Client: The target is dihydrofolate reductase: MLSIIVAMAANRVIGKENDLPWHLPADFKYFKAKTVGKPCVMARKTFESLGGALKNRPNIVLTRDESYRAEGAIVVHTIEDALKQAEIHRGDAEEVMILGGATFYEAILPQVDRMYITLIHEEFDGDTRFPEFDPNDWVEVWREDHEPDEKNKHQYSFTLLERR

The starting minibinder is: MKKYSIDDVMDLFWNLFEEFKGSKRGRDKEKLERARRLKNKVNRDIPDLAVDGEVLEEILKKYLELYKKIV

Here is the predicted structure of the unmutated complex.
């Protein structure tokens, strides 16, 4: 099973200047809870923006640069090899997690079975957006709505979409 | 005794980074990128490490020392 995990604004913005335009600690905790113990596949730019390898989960980094080396990660150069390495390191995990960025989301989306989408219920300025998708191809099977609090100053929802 | 939550640590590094980014020193692109990566590493990994207040304070001190070396 192949899954995307992403946080996006109401206007589908997912990034600005190689970072998130919002600070949402609850989403960082949710991201951890959904990715721990599962193979995580990401583009090089996403790996570097995260600050390095994520603990307690296999890290698979996709780049066209054949000389690229990443401590604590498996470097691959095609999507096919990324998915092969994810399967080799899957163990008992129920799914492989795709962490982005936008170009990788667009390329992989036709093969994805599930999407974990955190919706931030406001618009943000940004230079990177999640690719458009037909909502009729997807069923929202789970949703949890959250009001702002002292540490999370945006209205947000955790959602899970499954392909029809 | 002042006890830090995981959320307090995440807020602290977010605020430290935003302050550095807005300063004259934050115009150094290499230092800015290193500071951003440290903030993001703290925000993604610290929930895995912290189990009680004394352990969290030790981890906080370690990351603050790394931050000071960057900026």
């Amino acid at each position: 099973m192949l899954s995307i995990i992403v946080a996006m604004a109401a206007n589908r913005v997912i990034g600005k200047e190689n970072d998130l335009p919002w600070h949402l600690p609850a989403d960082f905790k949710y991201f951890k809870a959904k990715t721990v113990g599962k193979p995580c596949v990401m583009a090089r730019k996403t790996f570097e923006s995260l600050g390095g390898a994520l603990k307690n989960r296999p890290n698979i980094v996709l780049t066209r640069d054949e000389s690229y080396r990443a401590e604590g990660a498996i470097v691959v150069h095609t999507i096919e090899d990324a998915l092969k390495q994810a399967e080799i390191h899957r163990g008992d995990a129920e799914e492989v997690m795709i962490l982005g960025g936008a170009t990788f989301y667009e390329a992989i989306l036709p093969q994805v079975d599930r999407m974990y989408i955190t919706l931030i219920h406001e618009e943000f300025d940004g230079d990177t957006r999640f690719p458009e998708f037909d909502p009729n191809d997807w069923v929202e099977v789970w949703r949890e709505d959250h009001e702002p609090d002292e540490k999370n100053k945006h209205q947000y929802s955790f959602t899970l979409l499954e392909r029809r | 005794m002042k006890k830090y939550s995981i959320d307090d640590v995440m807020d602290l590094f977010w605020n430290l980074f935003e302050e550095f980014k807005g300063s004259k020193r934050g115009r150094d692109k290499e230092k800015l990128e290193r500071a951003r990566r440290l903030k993001n590493k703290v925000n993604r990994d610290i929930p895995d490490l912290a189990v009680d207040g004394e352990v969290l304070e030790e981890i906080l001190k370690k990351y603050l020392e790394l931050y000071k070396k960057i900026v």

Consultant: Every structure and outcome here is a computed prediction, not a measurement.

Client: What is the expected binding outcome of R44Y, in binder helix 2? The start has no reliable pose, so R44 has no assignable contacts.

Consultant: Probably much improved binding, making this the running best. Y44 settles against target F28, F31, L50 and L54. That hydrophobic patch likely suits an aromatic ring far better than a charged arginine.

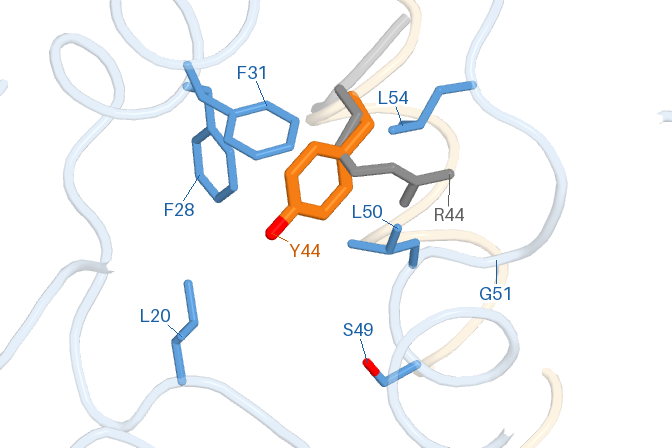
R44Y beside target F28, F31, L50 and L54, with the old side chain gray, the new one orange and target residues blue. Here and below, any dashes link polar atoms that lie close in one sampled model; the text counts only contacts that most of the models share.

Client: W14, in binder helix 1, rests on target H23. In which direction does W14Y push predicted binding?

Consultant: Nowhere much, so W14 stays. Tyrosine also reaches target H23, though binder P47 leaves target K29. Either ring seems adequate in this design.

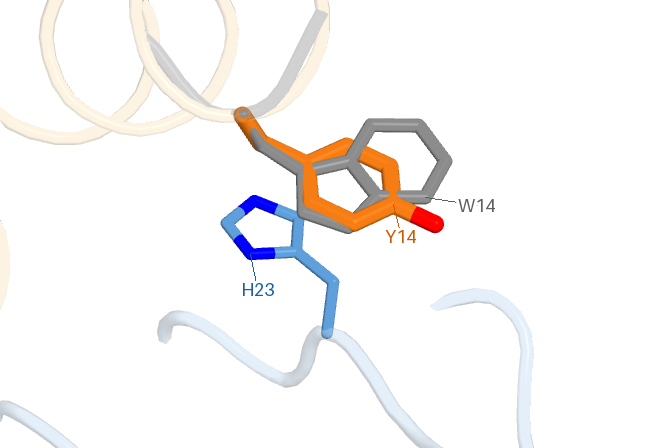
W14Y beside target H23.

Client: M10, in binder helix 1, touches target P25 and F28. Does binding get worse or better with M10F?

Consultant: Better, the prediction says, and the swap is kept. F10 holds both contacts and adds target K29. Binder P47 loses that lysine, while binder D48 gains target K55 and a hydrogen bond to N56. The larger, rigid ring may fill this helical surface better.

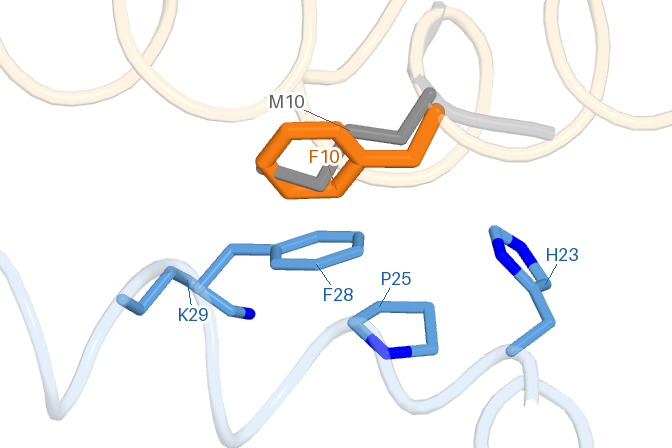
M10F beside target P25, F28 and K29.

Client: Binder Y44 sits on target F28, F31, L50 and L54. How does Y44D compare with the running best in predicted affinity?

Consultant: It falls far short. D44 forms a salt bridge with target R57 and backbone-mediated hydrogen bonds with K32 and K55, but retains only L54 of the patch. Polar links apparently cannot replace the ring's packing.

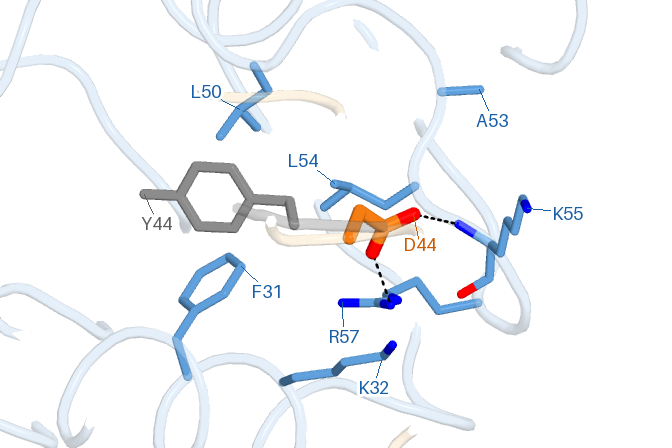
Y44D among target K32, L54, K55 and R57.

Client: Is Y44F, which removes only the hydroxyl from the ring on that patch, a neutral change?

Consultant: No, it's predicted to be detrimental. F44 touches the same residues, so its own contacts don't explain the drop. Nearby, binder P47 loses target K32, and binder D48 loses target K55. The hydroxyl may influence how this stretch sits.

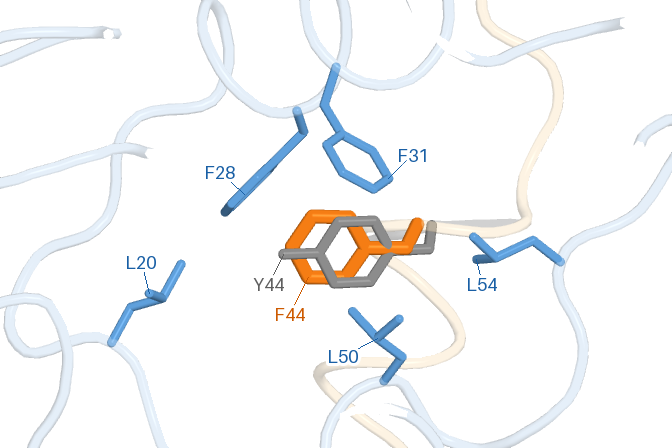
Y44F beside target F28, F31, L50 and L54.

Client: D48, in binder helix 2, touches target K32 and K55, hydrogen-bonds to N56 and forms a salt bridge with R57. Is D48Q an upgrade?

Consultant: No, it's a large predicted downgrade. Q48 touches only target K29 and K32, and binder Y44 slips off target L54. This basic region probably wants the negative charge that glutamine lacks.

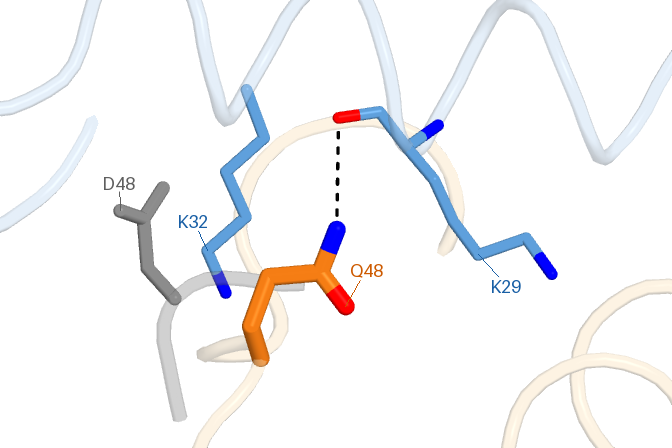
D48Q near target K29 and K32, with the old binder laid onto the new pose.

Client: R36, in binder helix 2, lies against target D19 and makes a salt bridge with it. What is the expected outcome of R36F?

Consultant: Probably diminished binding. F36 touches target N18 and D19 but cannot pair charges. Binder K39 and N40 also lose their links to that aspartate, and a new salt bridge from binder K21 seems too little compensation.

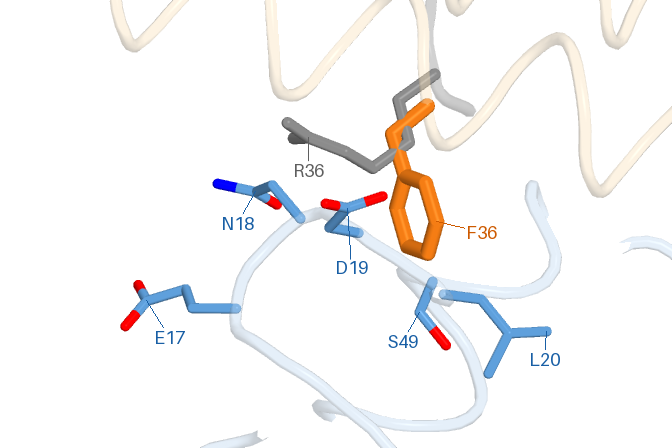
R36F beside target N18 and D19.

Client: N40, in binder helix 2, hydrogen-bonds to target D19 and the S49 backbone, and leans on L50. Which way does N40Y push binding?

Consultant: Sharply downward, as modelled. Y40 keeps target D19 and L50 and reaches F28, but loses the S49 bond. The backbone bond between binder K41 and target L50 goes too. The bulky ring may keep the helix from seating closely.

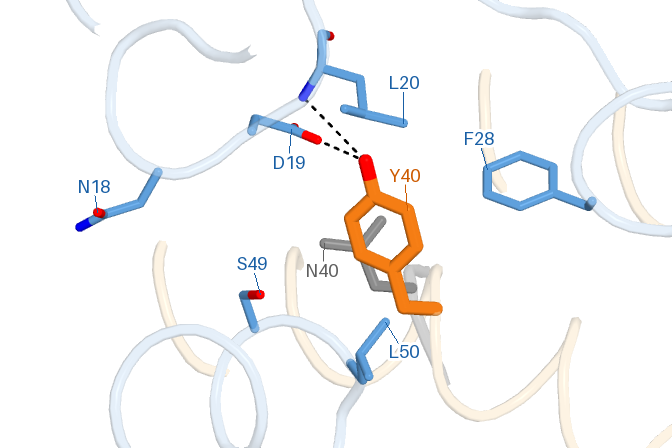
N40Y among target D19, F28, S49 and L50.

Client: F17, in binder helix 1, only grazes target D19. Does predicted binding get worse or better with F17K?

Consultant: Far worse, most likely. Although lysine could in principle pair with aspartate, no dependable pose emerges. Perhaps the ring supports the binder's own fold, but there are no contacts to confirm that.

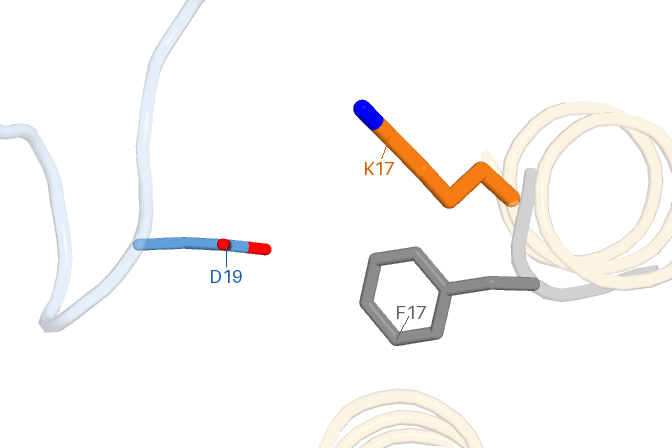
F17K near target D19, with the variant laid onto the earlier design's pose.

Client: At that same glancing contact with target D19, how does F17Y compare with the running best?

Consultant: It far outperforms it in predicted affinity and becomes the running best. Y17 still only brushes target D19, while binder D45 gains contact with target K55. These contacts don't explain so large a gain.

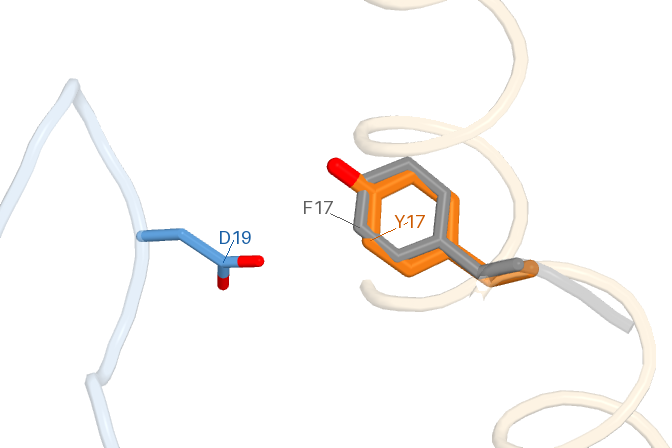
F17Y near target D19.

Client: Binder D48 still engages target K32, K55, N56 and R57. Is D48T neutral for binding?

Consultant: No, it's predicted to be very detrimental. T48 touches target K55 and N56, but offers R57 a hydrogen bond in place of a salt bridge. As with glutamine, the missing charge is the likely cause.

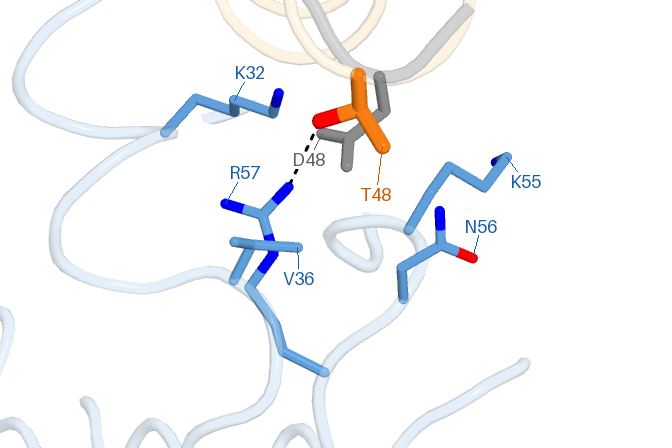
D48T among target K32, K55, N56 and R57.

Client: D11, in binder helix 1, hydrogen-bonds to target H23 and pairs with the charge of K151. Is D11N an upgrade?

Consultant: No, a steep downgrade is expected. N11 keeps the bond to target H23 but loses the K151 salt bridge, and binder D48 loses its bond to target N56. Since the amide is about the same size as the acid, charge probably makes the difference.

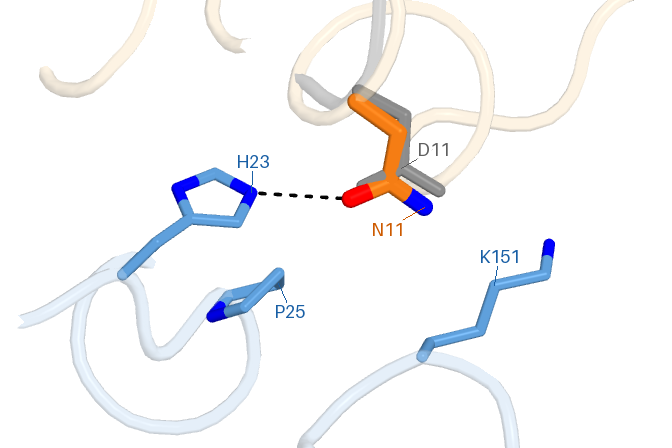
D11N beside target H23 and K151.

Client: D45, in binder helix 2, lies against target K55. What is the expected outcome of D45E?

Consultant: Probably much diminished binding. E45 hardly reaches target K55, and hydrogen bonds from binder K41 to target L50 and binder D48 to target N56 disappear. The charge is unchanged, so the extra length seems to fit poorly.

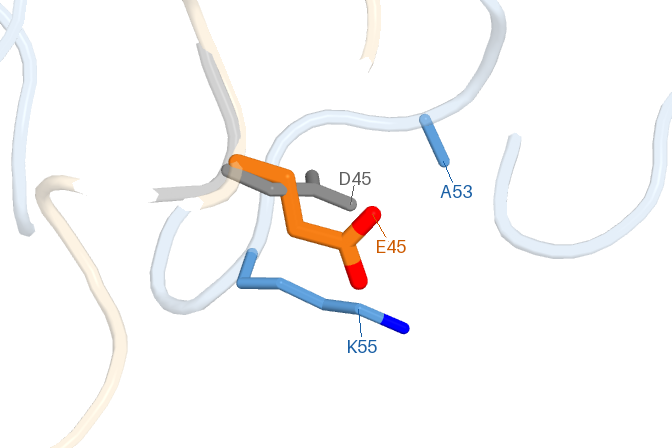
D45E beside target A53 and K55.

Client: Binder R36 now touches target D19 without a salt bridge. In which direction does R36M push binding?

Consultant: Far downward, by prediction. M36 contacts target N18 and D19, while binder I6 loses target K29 and binder D48 loses target K55 and N56. Together with R36F, this suggests that the acidic loop prefers a positive neighbour to a hydrophobic one.

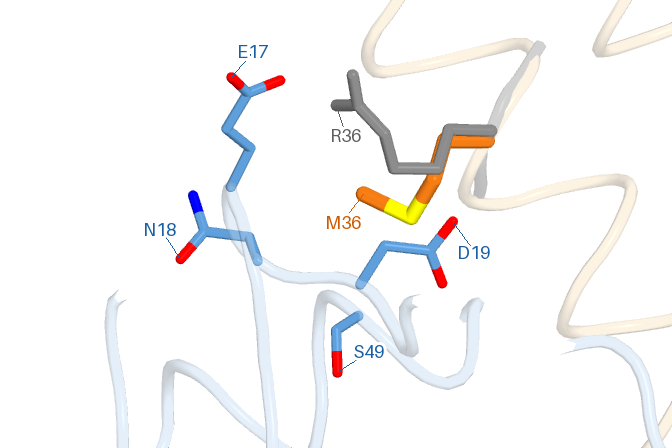
R36M beside target E17, N18 and D19.

Client: Binder W14 still rests on target H23. With F10 and Y17 now in the binder, does W14Y make binding worse or better?

Consultant: Much worse, in this prediction. Y14 keeps target H23, but binder I6 loses target K29, and binder D48 loses target K55 and N56. The larger ring may help hold this design's pose. A swap that is neutral in one background can be costly in another.

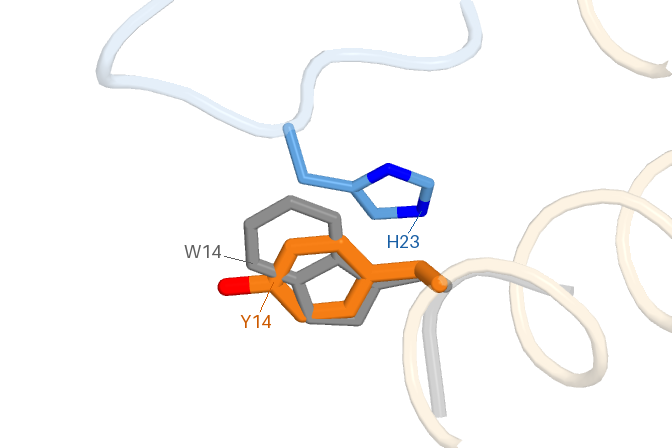
W14Y next to target H23.

Client: Binder N40 still bonds to target D19 and the S49 backbone and touches L50. How does N40D compare with the running best in predicted affinity?

Consultant: It falls far short, and no credible pose remains. Aspartate lacks the amide's hydrogen-bond donor and would put a negative charge beside target D19, which probably repels it.

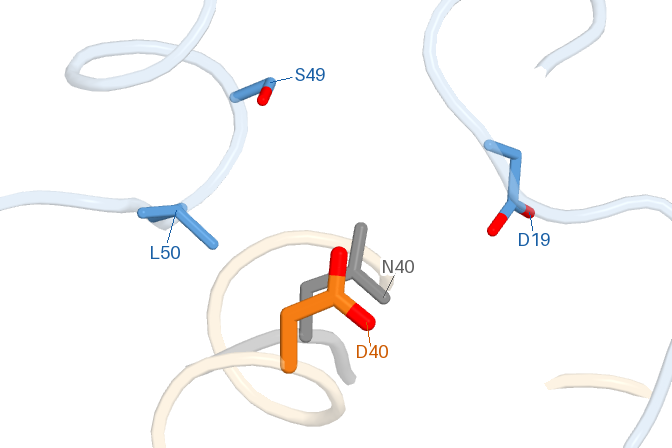
N40D with target D19, S49 and L50.

Client: Which design is best overall?

Consultant: M10F/F17Y/R44Y, which has a confidently modelled interface and is predicted to bind far better than the start: MKKYSIDDVFDLFWNLYEEFKGSKRGRDKEKLERARRLKNKVNYDIPDLAVDGEVLEEILKKYLELYKKIV

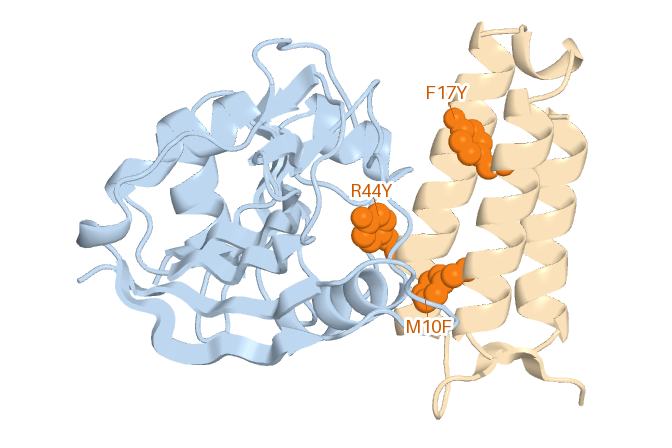
The final complex, with the target pale blue, the binder pale orange and M10F/F17Y/R44Y as orange spheres.

Client: What does this target want from a binder?

Consultant: The predictions favor aromatic packing surrounded by well-matched polar groups. On the binder, that means tyrosine at 44 for target F28, F31, L50 and L54, phenylalanine at 10 for target P25 and F28, and tryptophan at 14 for target H23. Tyrosine is also favored at binder position 17, for unclear reasons.

Around those rings, they favor aspartates at binder positions 11, 45 and 48, facing target K151, K55 and R57 respectively. Near target D19, they favor binder R36 and the compact amide of N40.

They argue against neutralizing binder D11 or D48, lengthening D45, making 36 hydrophobic, placing bulk or an acid at 40, or trading the rings at 17 and 44 for charged groups. Even conservative swaps such as Y44F and W14Y can lower predicted binding while keeping the same local contacts.